# Mutating a nanobody against an Ohtaekwangia receiver domain

The target was a protein from Ohtaekwangia containing a response regulator receiver domain, a fold common in bacterial signaling.

Target sequence: MENTICFFLVDDDADDQEIFSLALQGVKASTRLEFANDGVEAITRIQNDTSFLPHCIFIDLNMPRMNGQQCLQELRKIDRISQVPIVMYSTTVHPQYLKDALHHGATDFIEKPITIEALTESLSKVFHMLKDSFAVITRSVSKS

The starting binder was a nanobody of 112 residues: EVQLVESGGGLVQAGGSLRLSCVASGITGGLDTMAWYRQPPGNERDWVATIYRVSTSYADSVKGRFTVSRDNAKNTLYLQMNSLEPEDTATYYCWDIRRDIWGQGTLVTVSS

Backbone model:
């Protein structure tokens, strides 16, 4: 039985959440999608539910109360998810924001707006990168 | 020392195509987030395209005509430029955003 890859989307817009869900279903693989409606909710869940360990986190940059840049920085302070990829999911990224986000530990970016088809392709790449990382780690342990 | 070297520029007639390359040396672990910028003669450097690990972004002026891609086995970034216009005349630069390293540029001239 293959392990299910868990995607965690931090986005306050229900329409964006639905588009993301539809795109992820298009990947046609064993995946699970969890949501947080803002950065405070996302951080609280990660801090309070130590059994919750997503394989990849997506953060909308433009959220009320706590913007995605703040959310990124706070999540990177949490040791148990330090190796979890964080992908910024944003409408526009000025060059300075892009460089700053990478400095603060963002792994990757997806620009909005995006078609469901293009988002599915991006998510499929993420899925395969996560599966390859898991397979490499497992193979290295077996060979030691 | 990490270095980026662009190539593939040259003179091309309007409507033509060119493929630019940016080869990275001194890098282990492959390319990451990379961008193409261009500087038209006498003007500021303008963003053209960015390639992330799983997605790409383009300036409106080049959408549909330019395609950015990457071959990590060769540590090479590409820019395929189709349907070139005189306004695309510029020196093109690649940028390794995470390492904050720029190439030296390659000149593209598009004649009428």
């Amino acid at each position: 039985m293959e392990n299910t890859i868990c995607f965690f989307l931090v986005d306050d817009d229900a329409d964006d959440q639905e588009i993301f869900s539809l795109a992820l279903q298009g990947v046609k693989a064993s995946t699970r999608l969890e949501f947080a409606n803002d950065g405070v909710e996302a951080i609280t869940r990660i801090q309070n539910d130590t059994s919750f360990l997503p394989h990849c986190i997506f953060i909308d940059l433009n959220m009320p109360r706590m913007n995605g840049q703040q959310c990124l920085q706070e999540l990177r302070k949490i040791d148990r998810i330090s190796q979890v990829p964080i992908v910024m999911y944003s409408t526009t990224v000025h060059p300075q924001y892009l460089k700053d986000a990478l400095h603060h530990g963002a792994t990757d970016f997806i620009e909005k707006p995006i078609t469901i088809e293009a988002l599915t392709e991006s998510l499929s790449k993420v899925f395969h990168m996560l599966k390859d990382s898991f397979a490499v780690i497992t193979r290295s342990v077996s060979k030691s | 020392e990490v270095q980026l070297v662009e190539s593939g520029g040259g003179l091309v007639q309007a409507g033509g195509s060119l493929r630019l390359s940016c080869v990275a040396s001194g890098i282990t672990g492959g390319l990451d987030t990379m961008a193409w910028y261009r500087q038209p003669p006498g003007n500021e450097r303008d963003w053209v395209a960015t390639i992330y690990r799983v997605s790409t972004s383009y300036a409106d002026s080049v959408k549909g005509r330019f395609t950015v891609s990457r071959d990590n086995a060769k540590n090479t970034l590409y820019l395929q430029m189709n349907s070139l216009e005189p306004e695309d005349t510029a020196t093109y630069y690649c940028w390794d955003i995470r390492r904050d390293i720029w190439g030296q540029g390659t000149l593209v001239t598009v004649s009428s």

The site on the target spanned a helix bearing Leu98, Lys99, Leu102 and His103, a strand running through Asp108, Phe109 and Ile110, and another helix bearing Lys125, Val126 and Met129. The nanobody's CDR3 loop faced the first helix, while CDR2 lay along the strand. Numbering is sequential along each chain, with no antibody scheme applied.

All structures and binding changes here were computed, and none was confirmed by measurement. Each mutant was built on and compared with the template, meaning the best design up to that point.

## Ile97 to Ser

Changing the binder's Ile97 to Ser produced far looser predicted binding. This CDR3 isoleucine had rested against the target's Lys99 and Leu102, and the mutant could not be placed reliably. A small, polar serine was probably a poor substitute for that nonpolar cover.

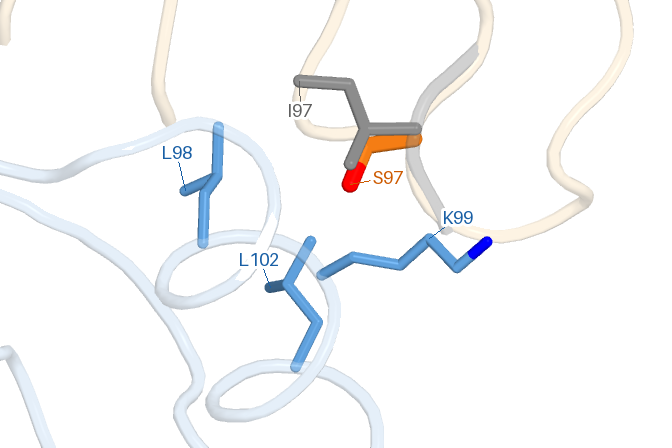
Ile97 to Ser, laid onto the earlier pose near target Leu98, Lys99 and Leu102, with the old side chain gray, the new one orange and the target blue. Here and below, any dashes link polar atoms that lie close in one sampled model; the text counts only contacts that most of the models share.

## Tyr52 to Ala

As a result of Tyr52 to Ala in CDR2, the binder gained predicted affinity. Tyrosine had touched the target's Leu98 and Phe109. Alanine kept only Phe109, but the binder's Thr33 and Thr50 now reached that ring too, suggesting that the bulky tyrosine had held its neighbors away. This mutant became the template.

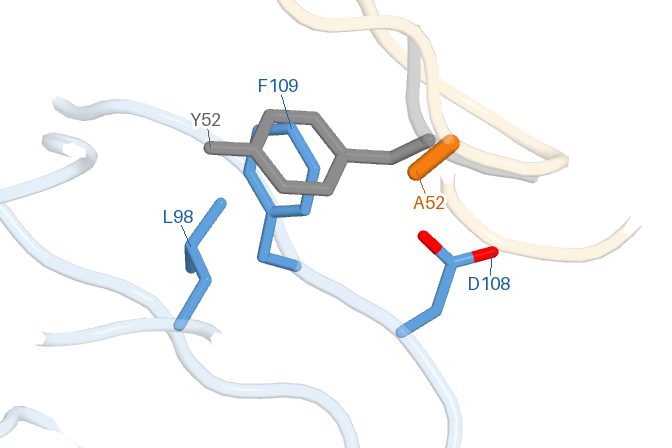
Tyr52 to Ala, with target Leu98, Asp108 and Phe109.

## Val54 to Ile, Ser55 to Tyr and Arg98 to Met

These mutations together rendered the modelled binder about as sticky as before. Ile54 touched less of the target than valine had, losing Ile110 and Lys125. Tyr55 gave up serine's hydrogen bond to the target's Phe109 backbone but bonded to Asp108 and Glu111. In CDR3, Met98 traded arginine's bonds to the target's Leu102 and Ala106 backbone for a backbone bond to His103. Gains and losses may have cancelled, and the template stayed.

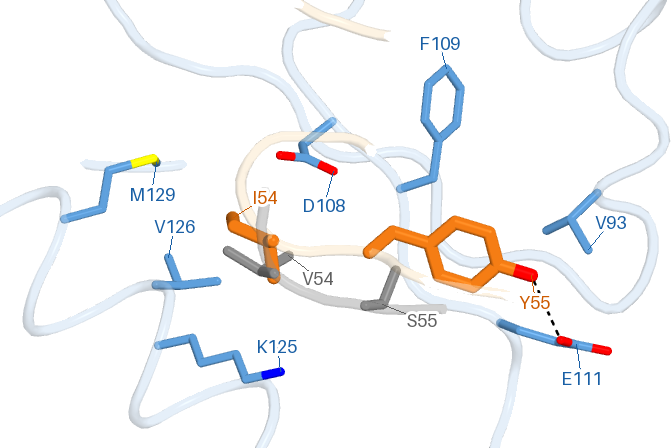
Val54 to Ile and Ser55 to Tyr, with target residues including Asp108, Phe109, Glu111 and Val126.

## Ile97 to Ala

There was reason to expect much weaker binding from Ile97 to Ala. The short side chain only grazed the target's Lys99 and Leu102, which isoleucine had covered. Since both serine and alanine fell short, this pose seemed to need some bulk at position 97.

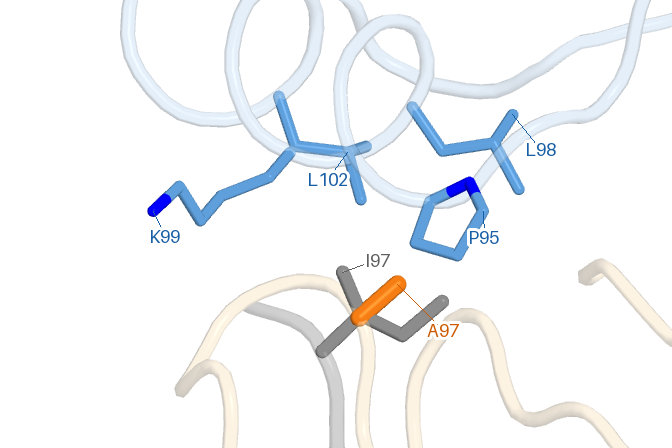
Ile97 to Ala, with target Pro95, Leu98, Lys99 and Leu102.

## Ser55 to Leu

Per the model, Ser55 to Leu probably did little to affinity. Leucine lost the hydrogen bond to the target's Phe109 backbone but spread over Ile110, Ser122, Lys125 and Val126. Meanwhile, the binder's Thr33, Thr50 and Ala52 all left Phe109. New nonpolar contact apparently just covered those losses, and the mutation was not kept.

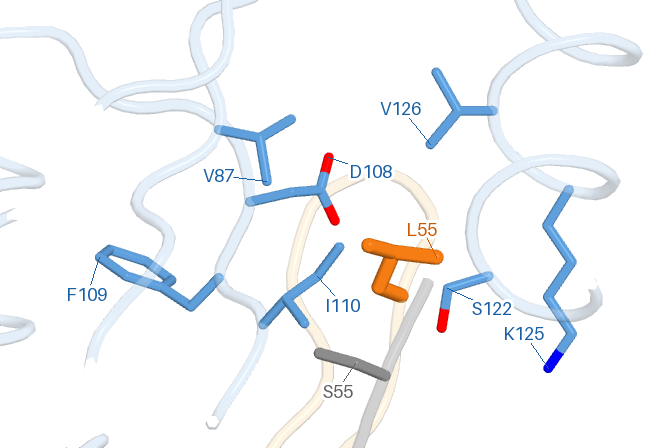
Ser55 to Leu, with target residues including Phe109, Ile110, Lys125 and Val126.

## Ser55 to Lys, Thr56 to Val and Ser57 to Val

This run of CDR2 mutations left the binder's predicted hold far looser. In the template, Ser55 had bonded to the target's Phe109 backbone, Thr56 had brushed Glu111, and Ser57 had touched Val93. The mutant had no dependable pose. Removing three neighboring hydroxyls and adding a charge may have upset the loop, but no single mutation could be blamed.

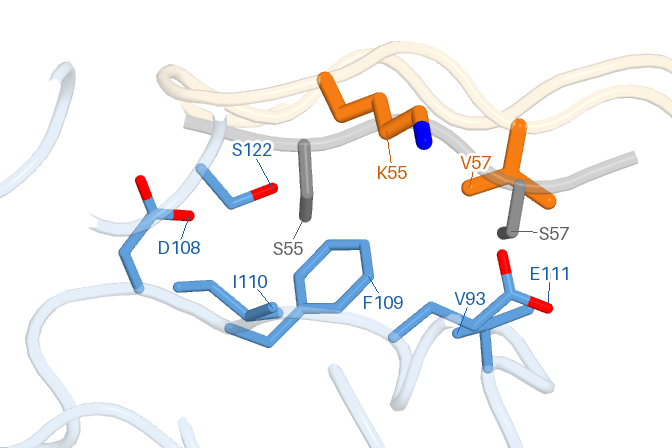
Ser55 to Lys and Ser57 to Val, with target residues including Val93, Phe109 and Glu111.

## Thr50 to Tyr, Ser57 to Asp and Asp100 to Tyr

Compared with the template, this trio produced much looser predicted binding, with no trustworthy placement. Tyrosine may have crowded the target's Phe109, where Thr50 had sat. Asp57 put a charge where serine had met the target's nonpolar Val93, and replacing Asp100 removed a salt bridge to the target's Lys99. Any of these could have contributed.

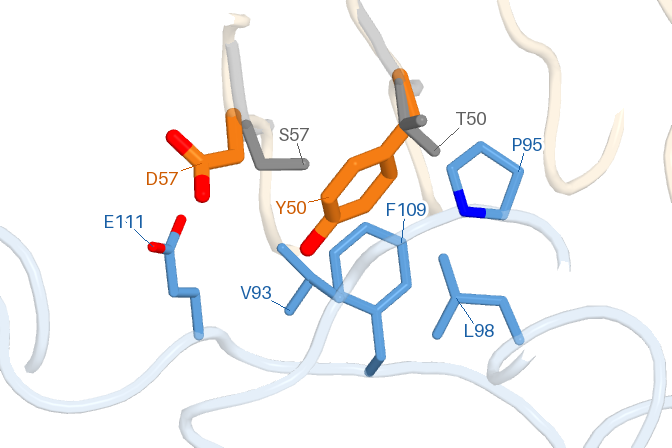
Thr50 to Tyr and Ser57 to Asp, laid onto the earlier pose near target Val93, Leu98, Phe109 and Glu111.

## Thr56 to His

With Thr56 to His, predicted affinity was essentially neither gained nor lost. Threonine had only skimmed the target's Glu111, and histidine made similarly faint contact with Phe109 and Glu111. This CDR2 position seemed too peripheral for the swap to matter, and the template was unchanged.

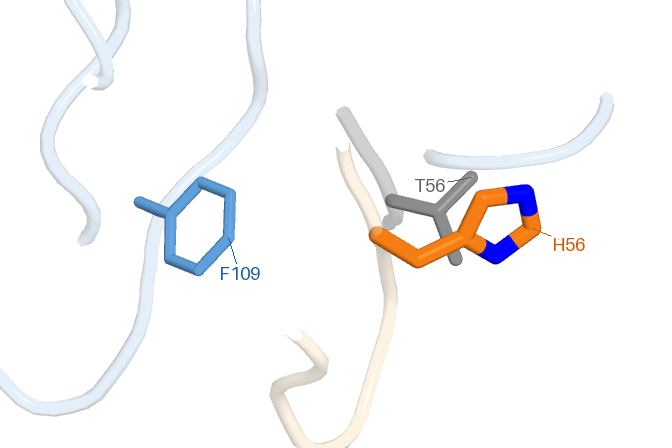
Thr56 to His, with target Phe109.

## Thr33 to Tyr

Thr33 to Tyr, in CDR1, made the modelled binder no more or less sticky to any clear degree. Tyrosine kept the target's Leu102, exchanged Phe109 for Leu98 and Asp108, and hydrogen-bonded to the Thr107 backbone. However, the binder's Ser55 lost its bond to Phe109, and Ile97 left Leu102. It looked like an even trade and was not carried forward.

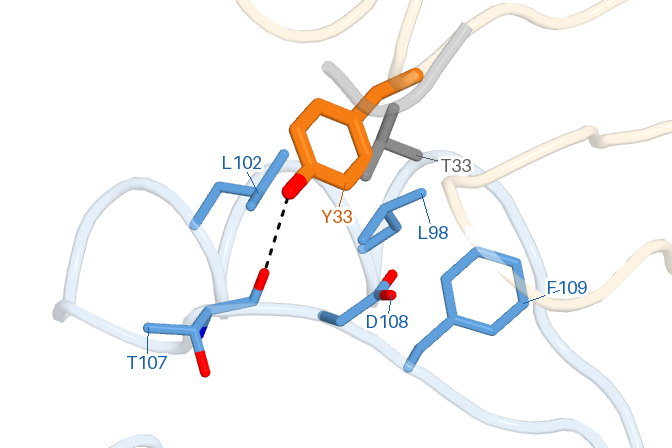
Thr33 to Tyr, with target Leu98, Leu102, Thr107, Asp108 and Phe109.

## Ser57 to Leu, Ile97 to Ala and Arg98 to Gln

These mutations were expected to make binding stronger, and they formed the new template. The pose shifted. Leu57 settled against the target's Leu98 and Phe109, where serine had touched Val93, and the binder's framework Trp47 reached Val93 and Leu98. Ala97 touched the target's Leu102 and made a backbone hydrogen bond to His103, while Gln98 lost arginine's bonds and made little contact.

Alanine at 97 had been predicted to hurt badly on its own, so its effect evidently depended on the accompanying mutations, perhaps through the new pose.

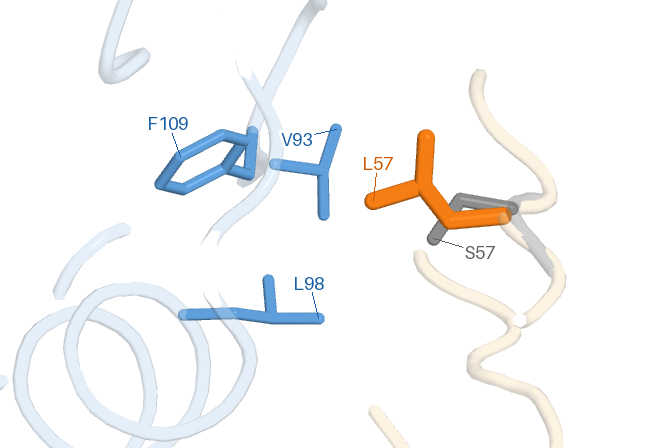
Ser57 to Leu, with the old binder laid onto the new pose near target Val93, Leu98 and Phe109.

## Leu57 to Ser

Per the model, returning Leu57 to Ser probably lowered affinity sharply. Without leucine against the target's Leu98 and Phe109, no convincing pose emerged. Because this reversal changed only one position, it showed that the new template relied on Leu57, most likely to cover that hydrophobic patch.

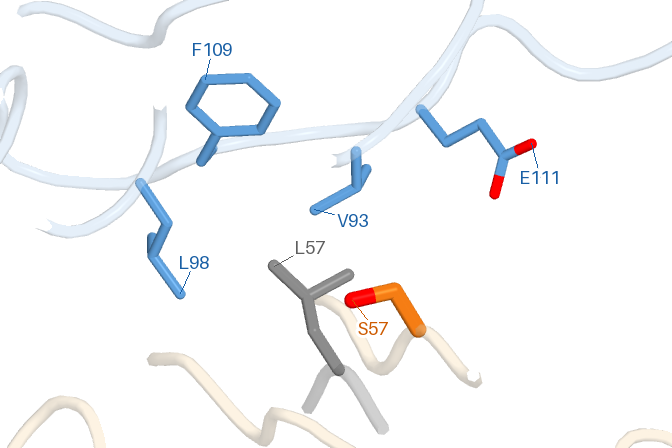
Leu57 to Ser, with target Val93, Leu98, Phe109 and Glu111.

## Ser55 to Asn, Ala97 to Val and Gln98 to Arg

This combination left the computed grip much looser. Asn55 touched the target's Phe109 but lost serine's hydrogen bonds to it and Asp108. Val97 reached the target's Lys99 and Leu102 but lost the bond to His103, and the binder's Trp47 came away from Val93 and Leu98. Arg98 bonded to the target backbone at Leu102, Ala106 and Thr107, which apparently could not compensate.

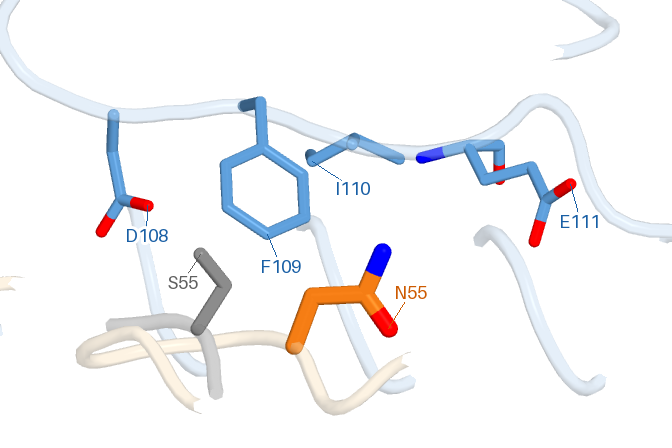
Ser55 to Asn, with target Asp108, Phe109, Ile110 and Glu111.

## Arg53 to Gly

Arg53 to Gly in CDR2 produced tighter predicted binding and became the template. Arginine had leaned on the target's Thr107 and Met129, with a backbone hydrogen bond to Asp108. Glycine instead formed a backbone-to-backbone bond with Thr107. Its flexibility may have let the loop meet the target's main chain more comfortably, outweighing the lost side-chain contacts.

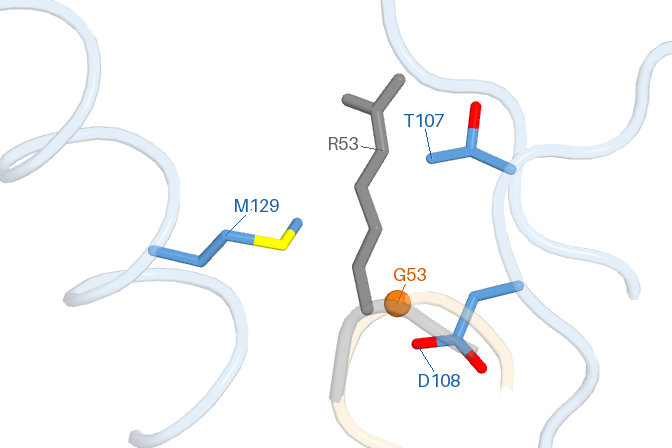
Arg53 to Gly, with target Thr107, Asp108 and Met129.

## Ala52 to Ser

As a result of Ala52 to Ser, much predicted affinity was lost, and the mutant's position became uncertain. Alanine had only lightly touched the target's Leu102, Thr107 and Asp108, so lost contacts hardly explained the drop. An added hydroxyl may have disturbed the neighboring backbone bonds.

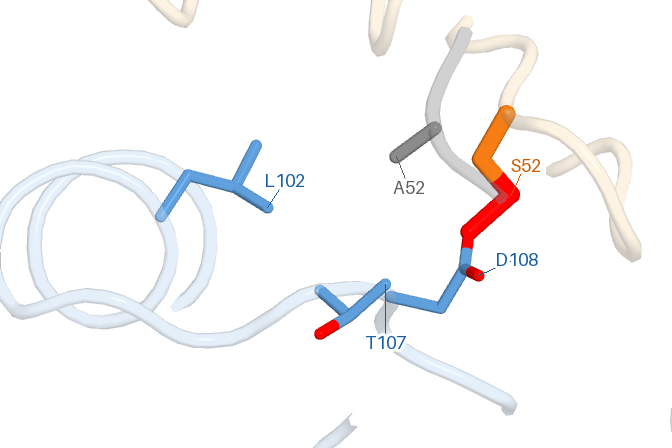
Ala52 to Ser, with target Leu102, Thr107 and Asp108.

## Asp100 to Phe

Asp100 to Phe rendered the modelled binder far less sticky, with no reliable pose. In this template, the CDR3 aspartate had lain against the target's His103. A large nonpolar ring may have suited this polar stretch of helix poorly, or altered the loop's shape.

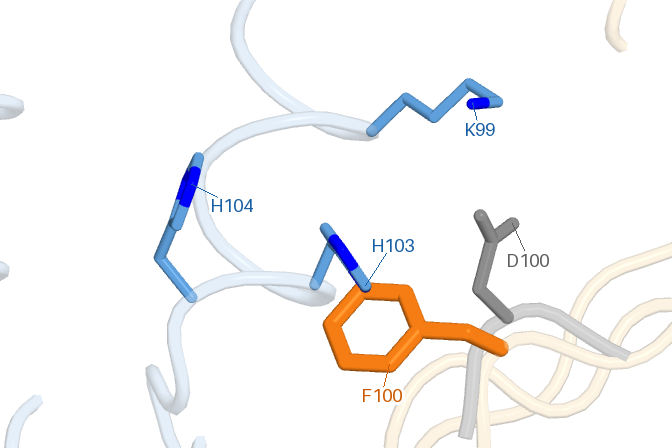
Asp100 to Phe, laid onto the earlier pose near target Lys99, His103 and His104.

## Ala97 to Val

There was reason to expect that Ala97 to Val, by itself, made binding much weaker. Valine still touched the target's Leu102, but the backbone bond to His103 disappeared, and the binder's framework Trp102 left the target's Lys99. In the shifted pose, a branched side chain probably kept CDR3 from approaching the helix closely.

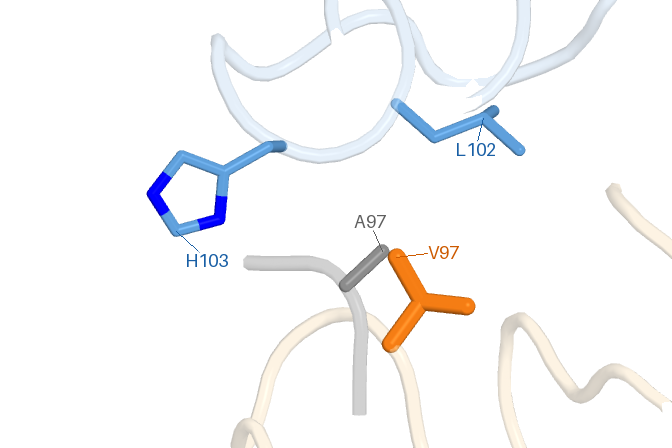
Ala97 to Val, with target Leu102 and His103.

## Ala52 to Thr

Per the model, Ala52 to Thr probably cut affinity steeply. Unlike alanine, threonine hydrogen-bonded to the target's Asp108. Yet the binder's Ser55 lost its side-chain bond to that residue, Gly53 switched from Thr107 to Asp108, and Trp95 left the target's His103. Together with the serine result, this suggested that a hydroxyl here disrupted a better network.

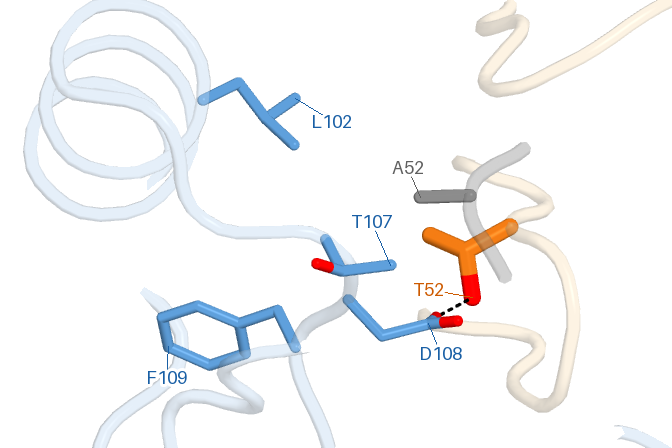
Ala52 to Thr, with target Leu102, Thr107, Asp108 and Phe109.

## Leu57 to Met

Leu57 to Met left the predicted hold far looser, and the mutant could not be positioned with confidence. Methionine is also hydrophobic, but it is unbranched and more flexible. Leucine's fit against the target's Leu98 and Phe109 therefore seemed to depend on shape as well as greasiness.

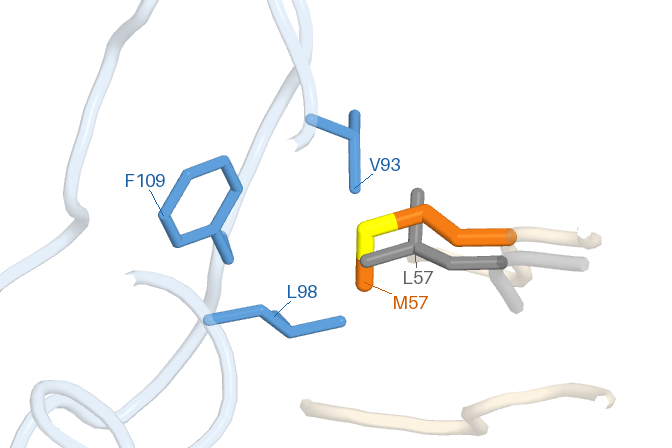
Leu57 to Met, with target Val93, Leu98 and Phe109.

## The resulting nanobody

The best design carried Tyr52 to Ala, Arg53 to Gly, Ser57 to Leu, Ile97 to Ala and Arg98 to Gln. It was predicted to bind far better than the starting nanobody, with a confidently modelled interface.

Final sequence: EVQLVESGGGLVQAGGSLRLSCVASGITGGLDTMAWYRQPPGNERDWVATIAGVSTLYADSVKGRFTVSRDNAKNTLYLQMNSLEPEDTATYYCWDAQRDIWGQGTLVTVSS

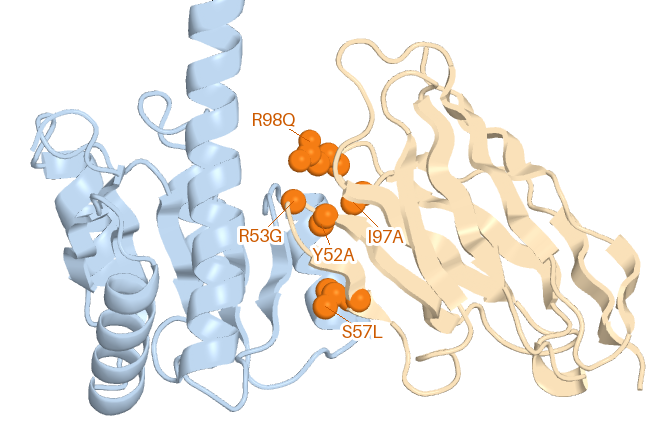
The whole final complex, with the target pale blue, the binder pale orange and side chains that differ from the start as orange spheres.

## What this target wants from a binder

The predictions favored hydrophobic cover for the target's Val93, Leu98 and Phe109, supplied by the binder's Trp47 and Leu57. Neither serine nor methionine could stand in for that leucine.

Along the target's Thr107 to Phe109, they favored a compact CDR2 that made hydrogen bonds: alanine at 52, glycine at 53, and Ser55 bonding to Asp108 and Phe109. The binder's Val54 added a backbone bond and nonpolar contact with the target's Lys125, Val126 and Met129.

Against the target's Lys99, Leu102 and His103, the final pose used the binder's Thr33, Trp95, Ala97, Asp100 and Trp102. The preferred size at 97 depended on context, with isoleucine favored in the early pose and alanine after the shift.

The predictions argued against tyrosine, serine or threonine at binder position 52, valine at 97 in the final pose, and phenylalanine at 100. Larger side chains at 33, 55 and 56 brought no clear predicted gain where they were tried, so extra contact was worth pursuing only if the existing fit survived.